# Antibody design against a DUF1795 protein

The target was a DUF1795 domain-containing protein from Pseudomonadaceae: MTHYRTHDLLIGFPDDQPDDNSLNVFIFKERQTTLVIARGALEEGTTLASTYAQQLKALKHQVKALQCTEPKAVMTGENSLLEGLEVVTQFMQGTSPSYQYQLVCQVPGERRMLALTYSKKSLLTDADCAHWRAIKRTLRFA

The starting antibody Fv, with its heavy chain (HC) and light chain (LC) each numbered sequentially: VH: QITLKESGPTLVKPTQTLTLTCTFSGFSLNEDGIGVSWIRQPPGKALEWLALIDSKGASHNNPSLKSRLTVTKDTSKNQVVLTMTNMDPVDTATYYCARLDMAGGLNYWGQGTLVTVSS VL: DIQMTQSPSSLSTSVGDRVTITCRASQGDYFLVAWYQQKPGKAPKLLIYETDKLQSGVASRFSGSGSGTDFTFTISSLQPEDVATYFCQQNHLNSLTFGQGTKLEIK

In silico complex, binder last:
Amino acid sequence: MTHYRTHDLLIGFPDDQPDDNSLNVFIFKERQTTLVIARGALEEGTTLASTYAQQLKALKHQVKALQCTEPKAVMTGENSLLEGLEVVTQFMQGTSPSYQYQLVCQVPGERRMLALTYSKKSLLTDADCAHWRAIKRTLRFA
Amino acid sequence: QITLKESGPTLVKPTQTLTLTCTFSGFSLNEDGIGVSWIRQPPGKALEWLALIDSKGASHNNPSLKSRLTVTKDTSKNQVVLTMTNMDPVDTATYYCARLDMAGGLNYWGQGTLVTVSS
Amino acid sequence: DIQMTQSPSSLSTSVGDRVTITCRASQGDYFLVAWYQQKPGKAPKLLIYETDKLQSGVASRFSGSGSGTDFTFTISSLQPEDVATYFCQQNHLNSLTFGQGTKLEIK
């Protein structure tokens, strides 16, 4: 029996292996920001960049006034060893604004992508940018 | 009816600090997706964005001027205040405040106030 | 930082003509562009938002289009009251950059 490990649990799935679409949600109440880590598979024949572009197209149909930067290749993480694409987005979801820094990356040697989204319902300030950069500098694959 | 009006000095001396007040009516700066922006226009020249403050009080300044600009709001008075330090004759311009709808742009503008910087 | 390059800088044409003004962003993204009309001594007036949406109360002869880095503003049939300077503006959260303007005149 293969076990799935969370921070708190070992879970056995006796018959099937599930697709791992788990989320981590971290709330910084004093900053009024959140960090979400989302997981997904890279479909056969796709790249990180092509998969993200398709996700942006889907998002454009779900929200109002979507704007985003062109994805920028970055080296970040501990000792600058994590390769990814970095994007800044904004949009309206109903009447609620959303402002986001996003880092997407592929888990090395696997067809799995991670999306780290740092978001706020108000303009991202220089302090928010510094916090996001500090978090990114700590990242390394487990 | 949405209106905005700029007020403050029309003449300042070089090195002085400019303080402009935007007083608005017909909307509240408590509404999500709404902000107030400051824009200036030197005579005969292009529009230049200065600063933005949103309904949550978060602000962002034009990077080329960021250390000189402070923008604050007083929601109870329907006012937004721009402070710009170390004024120079090149800062002579008409100063506008405008309502930003994050989905719809700068949809309502004040009439503007000309600020002249000279000895 | 994003720069908006607007062209032409000035344009002189006849009543009834189709007018086209372009704006180019220095970076290619999913940007939304706004277009403003400014008459002498007046504040700018929003005409087009979200690249192609007409602001309420604005005449239907005005339109916008574009994507990526290239954006176009069109007056389908120029009217005498359309003499003004026109500005594009990208509406990205950290940079509200205006183009340099296009002065439109009638021959």
């Amino acid at each position: 029996m293969t076990h799935y490990r969370t921070h708190d649990l070992l879970i056995g799935f006796p018959d099937d292996q599930p697709d791992d679409n788990s989320l981590n949600v971290f709330i910084f109440k004093e900053r009024q920001t959140t960090l979400v880590i989302a997981r997904g598979a890279l479909e056969e024949g796709t790249t990180l960049a092509s998969t993200y572009a398709q996700q942006l197209k889907a998002l454009k149909h779900q929200v109002k006034a979507l704007q985003c930067t062109e994805p920028k290749a970055v080296m970040t993480g501990e000792n600058s060893l994590l390769e990814g694409l970095e994007v800044v987005t904004q949009f309206m979801q109903g009447t609620s604004p959303s402002y986001q820094y996003q880092l997407v990356c592929q888990v090395p040697g696997e067809r799995r992508m991670l999306a780290l989204t740092y978001s706020k319902k108000s303009l991202l300030t220089d302090a928010d940018c510094a916090h996001w950069r500090a978090i990114k500098r700590t990242l390394r694959f487990a | 009816q949405i209106t905005l009006k700029e007020s403050g000095p029309t003449l300042v001396k070089p090195t002085q600090t400019l303080t402009l007040t935007c007083t608005f009516s017909g909307f509240s700066l408590n509404e999500d997706g709404i902000g107030v922006s400051w824009i200036r226009q030197p005579p005969g020249k292009a529009l230049e964005w200065l600063a933005l403050i949103d309904s949550k009080g978060a602000s962002h300044n034009n990077p080329s001027l960021k250390s000189r600009l402070t923008v604050t709001k007083d929601t109870s008075k329907n006012q937004v205040v721009l402070t710009m330090t170390n004024m120079d004759p090149v800062d002579t311009a008409t100063y506008y405040c405008a309502r930003l709808d994050m989905a719809g742009g700068l949809n309502y503008w004040g009439q503007g106030t000309l600020v002249t910087v000279s000895s | 930082d994003i720069q908006m390059t607007q062209s032409p800088s000035s344009l002189s044409t006849s009543v009834g003509d189709r007018v086209t003004i372009t704006c180019r962003a220095s970076q290619g993204d999913y940007f939304l562009v706004a277009w403003y009309q400014q008459k002498p001594g007046k504040a700018p007036k929003l005409l087009i938002y979200e690249t192609d949406k007409l602001q309420s109360g604005v005449a239907s002869r005005f339109s916008g289009s574009g994507s990526g880095t290239d954006f176009t503003f069109t007056i389908s049939s120029l009217q005498p009251e359309d003499v003004a300077t026109y500005f594009c503006q990208q509406n990205h959260l950290n940079s509200l950059t205006f183009g340099q303007g296009t002065k439109l005149e009638i021959k």

All structures were predicted, and every binding outcome was computed from them rather than measured.

## LC loop 3 and the strand around target V88

The HC S59->G, LC L93->F variant was predicted to keep the affinity of the starting design, which remained the reference, the best design so far. HC position 59 only grazed target L123 and T125 either way. LC F93 kept the backbone hydrogen bond to target Q90 and the packing against V88 and Y99, trading T89 and Q90 packing for L124. This patch seemed to accept either hydrophobic side chain.

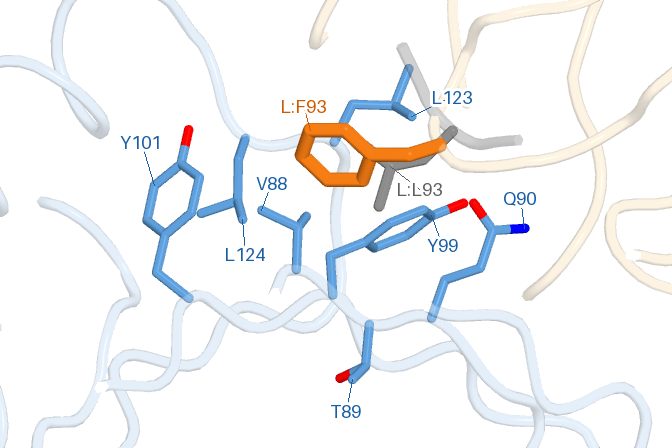
LC L93->F near target V88, Q90, Y99 and L124, with the old side chain gray, the new one orange and target residues blue. In every panel, a dashed line is a polar contact in that particular model; a bond that most other predictions lack is treated as absent in the text.

## The first loops of both chains

The predicted effect of HC G33->L with LC Y30->W on binding was strongly negative. HC G33 had brushed target M92, T95 and P97, while LC Y30 had rested against target L56 and C68, pairing backbones with C68. The variant had no reliable pose, so new contacts could not explain the loss.

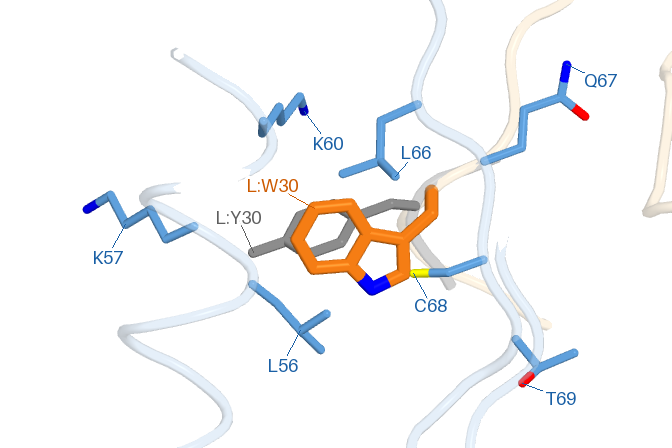
LC Y30->W near target L56, K60 and C68.

Relative to the reference, HC D32->K with LC Y30->W was expected to bind far worse. HC K32 lost the aspartate's packing against target P97. LC W30 kept the tyrosine's contacts and added target K57, K60 and L66. Broader contact did not ensure a better design, though the effects of the two replacements could not be separated.

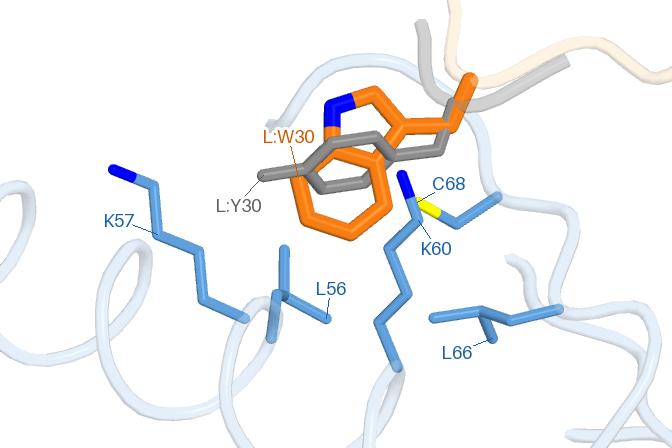
LC Y30->W among target L56, K57, K60, L66 and C68.

The LC D29->V, LC Y30->M variant was predicted to lose much of its affinity, and could not be placed reliably. LC D29 had packed against target T69 and hydrogen-bonded to the E70 backbone, despite E70's like charge. Valine removed both the charge and the side chain's bonding ability, while methionine replaced the ring that had met target L56.

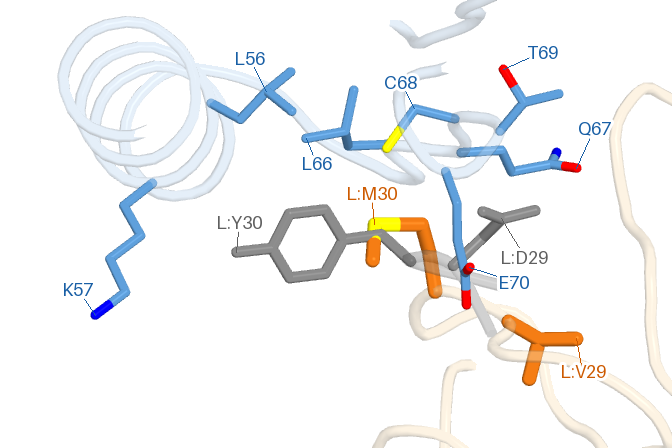
LC Y30->M and LC D29->V near target L56, C68, T69 and E70.

## HC loop 2 and the LC loops

The computed effect of HC D54->Y with LC H92->Y on binding was negative. HC Y54 still touched target L123 but lost the hydrogen bonds to S122 and the L123 backbone. LC Y92 spread beyond the histidine's contact with target T69 to Q67, C68 and Q90, and bonded to the T69 and V88 backbones. Meanwhile HC A58 lost its packing against target L123, and LC Y30 its backbone pairing. The losses apparently outweighed the gains.

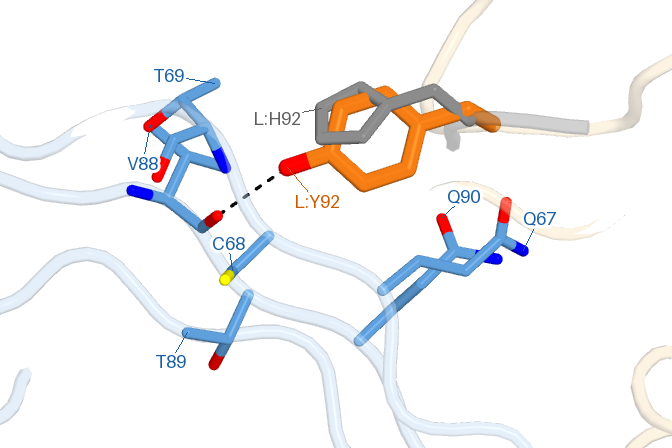
LC H92->Y near target Q67, T69, V88 and Q90.

Compared with the reference, HC H60->F with LC L93->H was predicted to bind worse. HC position 60 stayed only loosely in touch with target L123. LC H93 kept target V88 and the backbone bond to Q90 but lost packing against T89, Q90 and Y99. Polar histidine may have suited this patch poorly, although LC H92 and N94 gained hydrogen bonds nearby.

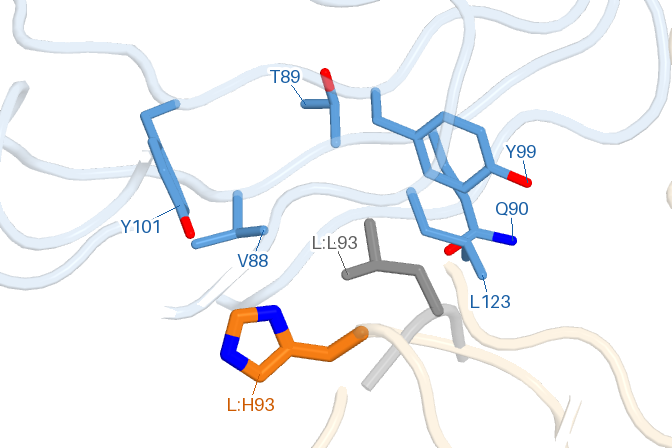
LC L93->H near target V88, T89, Q90 and Y99.

The HC S59->T, LC Y30->G variant was expected to lose affinity sharply, and no dependable complex emerged. HC S59 had contributed little contact, so the likelier cause was glycine, which removed the ring against target L56 and may have loosened the backbone paired with C68.

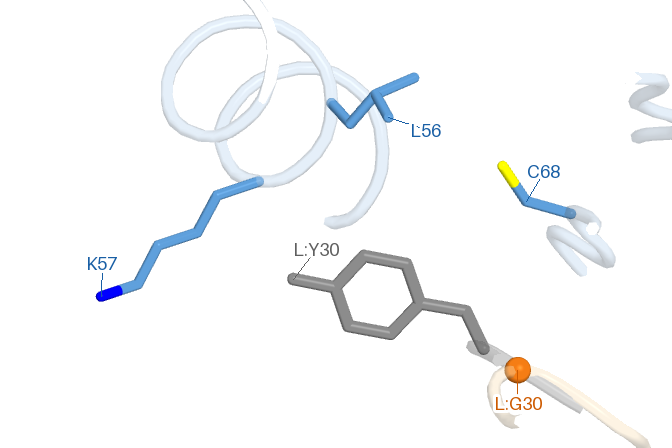
LC Y30->G near target L56, K57 and C68.

## Around target Q67 and L123

The predicted effect of HC G35->L with LC N91->D on binding was positive, and this design became the reference. HC L35 reached target L123, where glycine had made no lasting contact, plausibly filling a hydrophobic gap. LC D91 only skimmed target Q67, losing the asparagine's backbone bond. Nearby hydrogen bonds shifted too: the LC L93 backbone switched from target Q90 to Q67, LC L32 lost its bond to Q67, and LC E50 gained one to the target A65 backbone. Neither replacement could be credited alone.

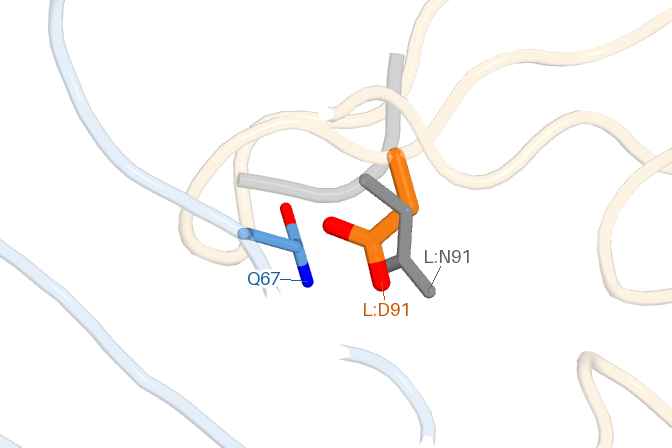
LC N91->D beside target Q67.

Relative to this reference, HC K56->D with HC H60->R was predicted to bind better, and both were carried into the new reference. HC D56 kept the lysine's packing against target S122 and added a hydrogen bond to it, as HC D54 lost its own. HC R60 turned a glancing contact with target L123 into packing and bonded to the L124 backbone. Aspartate is a good acceptor for a serine hydroxyl, and arginine's length probably let it lie along the leucine while reaching a carbonyl.

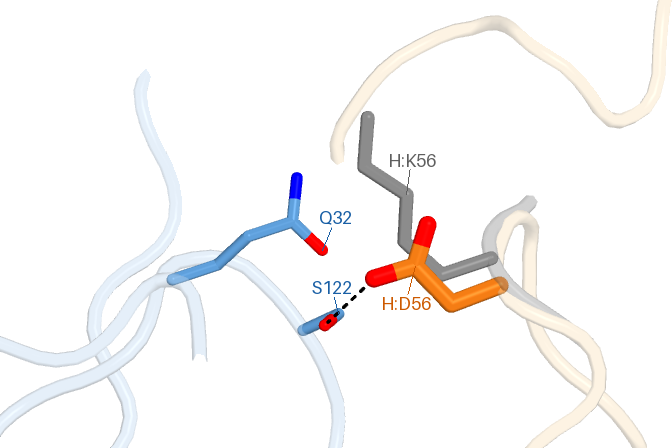
HC K56->D near target Q32 and S122.

The HC R60->H, LC D91->L variant was predicted to suffer a large loss of affinity. Restoring histidine gave up the packing against target L123 and the bond to L124. In the current reference, the LC D91 side chain hydrogen-bonded to target Q67, whereas leucine could do so only through its backbone. Losing these polar side-chain contacts was a plausible cause.

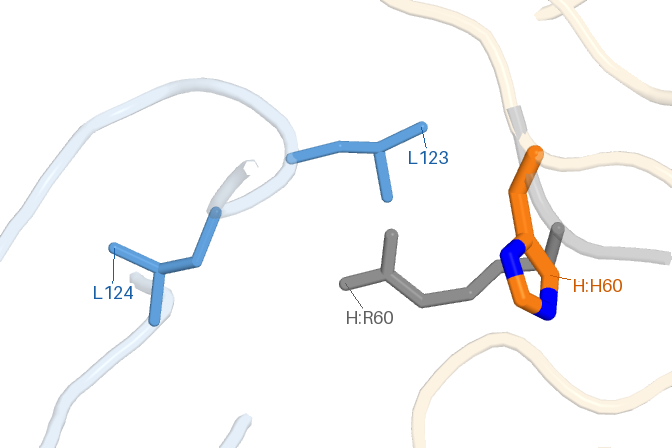
HC R60->H near target L123 and L124.

The modelled effect of HC A103->I with LC N94->Q on binding was strongly negative. HC I103 packed against target M92, which alanine had only approached. LC Q94 kept target L123 and added Y99 and L124, but held Q90 through its backbone instead of its side chain. Elsewhere HC D56, LC E50 and LC D91 lost their hydrogen bonds, suggesting that the added bulk disturbed the wider fit.

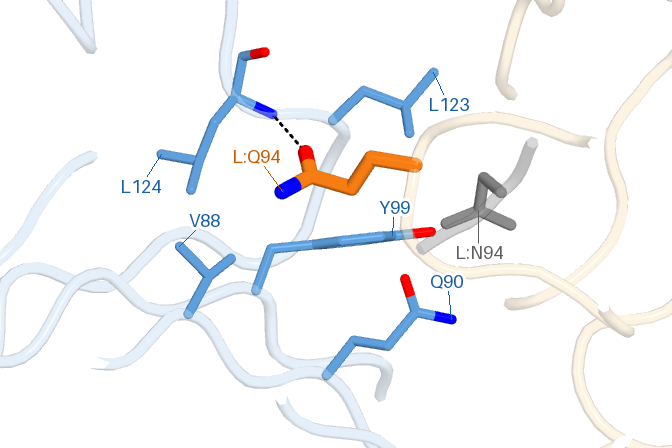
LC N94->Q near target Q90, Y99, L123 and L124.

## The target S122 loop and the interface edges

Against the reference, HC D56->L with HC A58->F was expected to bind far worse. HC L56 still touched target S122 but could not hydrogen-bond to it. HC F58 extended the alanine's contact with target L123 to K120, S122 and T125, while HC L35 lost its hold on L123. The ring may have crowded this site.

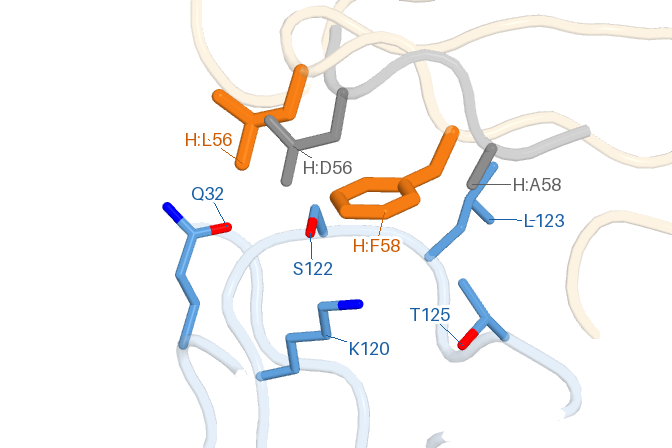
HC A58->F and HC D56->L near target K120, S122, L123 and T125.

The HC D32->G, LC D29->K variant was predicted to keep the reference's affinity, and was not carried forward. Glycine gave up close packing against target P97, and HC D56 lost its packing against target S122. LC D29 by now only brushed target C68, and lysine stayed similarly peripheral near C68 and E70. Neither replaced aspartate appeared essential.

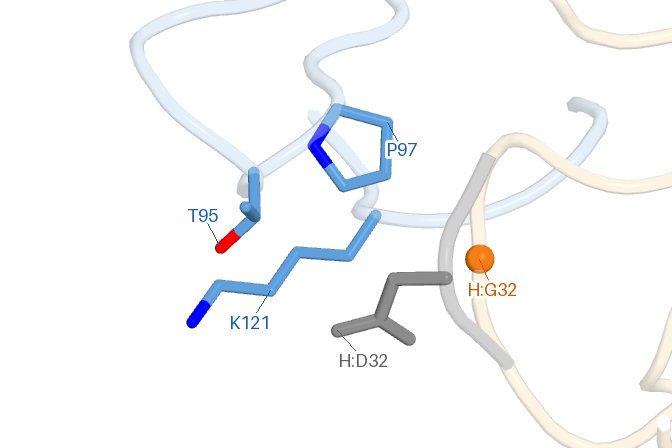
HC D32->G near target T95, P97 and K121.

The computed effect of HC L52->F with HC S59->Q on binding was strongly negative. HC F52 packed against target L123, which the leucine only grazed in this reference, and HC Q59 lost the serine's faint contact with it. LC L93 gained packing against target Q67. These contacts did not explain the drop.

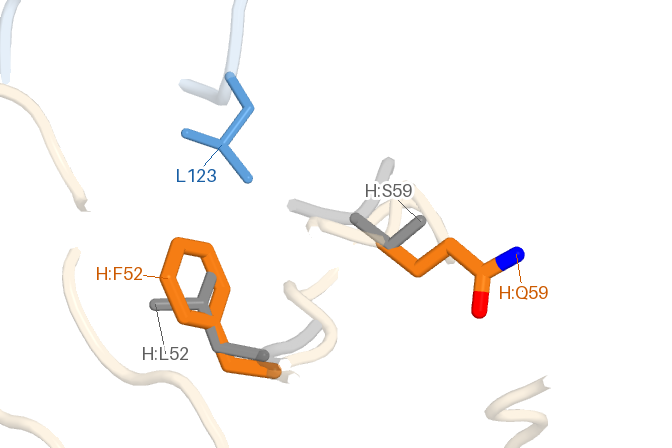
HC L52->F and HC S59->Q near target L123.

Relative to the reference, HC S59->E with LC E50->S was predicted to bind worse. HC position 59 remained at the fringe of target L123. LC S50 lost the glutamate's packing against target A65 and the bond to its backbone, probably because serine was too short to reach.

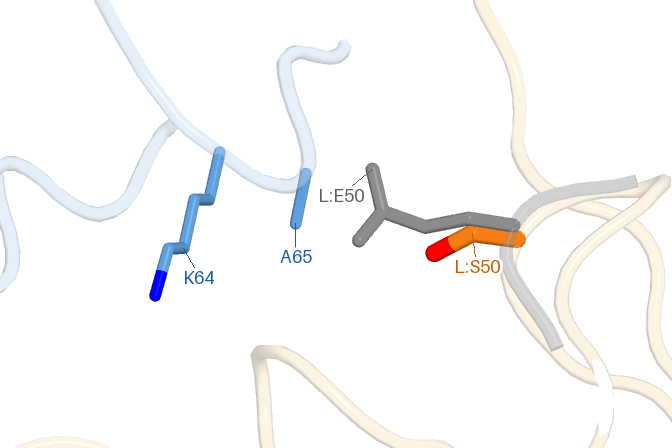
LC E50->S near target K64 and A65.

The HC S59->L, HC R60->F variant was expected to lose a great deal of affinity, and its pose was uncertain. HC S59 had hardly engaged the target, whereas HC R60 had held target L123 and the L124 backbone. Phenylalanine's inability to donate that hydrogen bond may have contributed.

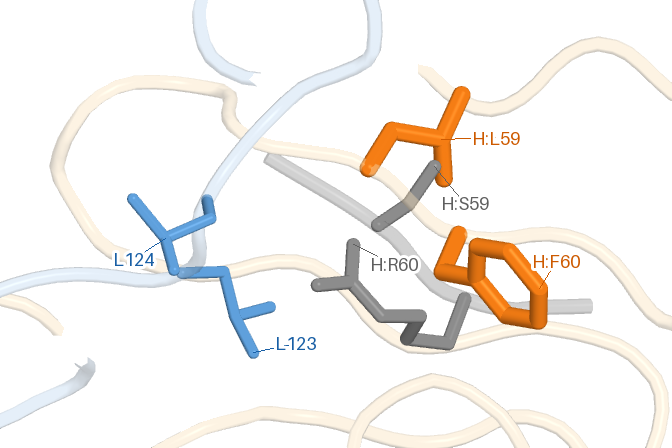
HC R60->F and HC S59->L near target L123 and L124.

The predicted effect of HC D54->H with HC D56->F on binding was strongly negative, again without a trustworthy pose. HC D54 had bonded to the target L123 backbone and HC D56 to target S122. Bulkier rings probably could not reproduce this close polar fit.

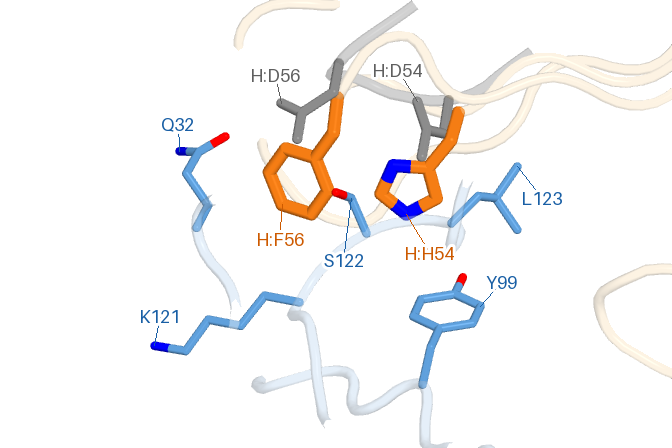
HC D56->F and HC D54->H, laid onto the earlier design's pose, near target Q32, Y99, K121, S122 and L123.

## The whole interface

The best design carried HC G35->L, HC K56->D, HC H60->R and LC N91->D. It had a confidently modelled interface and was predicted to bind far better than the start.

Its sequence: VH: QITLKESGPTLVKPTQTLTLTCTFSGFSLNEDGILVSWIRQPPGKALEWLALIDSDGASRNNPSLKSRLTVTKDTSKNQVVLTMTNMDPVDTATYYCARLDMAGGLNYWGQGTLVTVSS VL: DIQMTQSPSSLSTSVGDRVTITCRASQGDYFLVAWYQQKPGKAPKLLIYETDKLQSGVASRFSGSGSGTDFTFTISSLQPEDVATYFCQQDHLNSLTFGQGTKLEIK

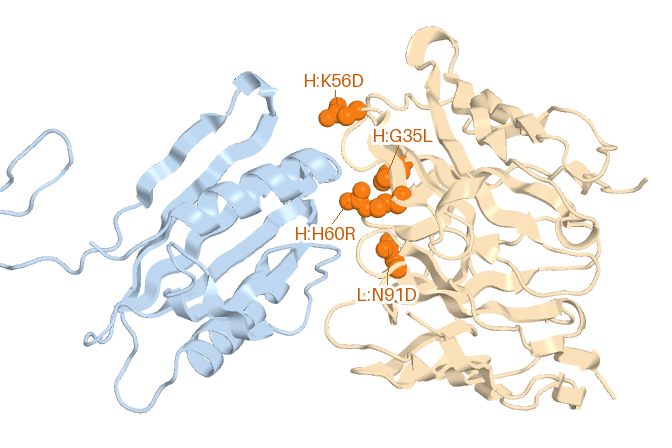
The final complex, with the target pale blue, the binder pale orange and side chains that differ from the start as orange spheres.

Because replacements always came in pairs, preferences at single positions remained inferences. Around target S122 to L124, the predictions favored moderate hydrophobic packing edged with hydrogen bonds: leucine at HC 35 and a small alanine at HC 58 against L123, short acceptors at HC D54 and D56, and a long donor at HC R60. HC M102, never varied, covered target Q90 to M92, P97 and Y99.

On the LC side, they favored Y30 against target L56 and C68, E50 reaching the target A65 backbone, and polar D91 and N94 facing target Q67 and Q90. LC F31 and L32 added packing around target Q67, and LC 93 appeared to need a hydrophobic side chain, either leucine or phenylalanine, against target V88.

The predictions disfavored designs that replaced LC Y30, shortened LC E50, enlarged HC A103 and LC N94 together, or put aromatic rings at HC 52, 54, 56, 58 or 60. They favored filling empty space beside target L123, but not extra bulk that came at the expense of the surrounding hydrogen bonds.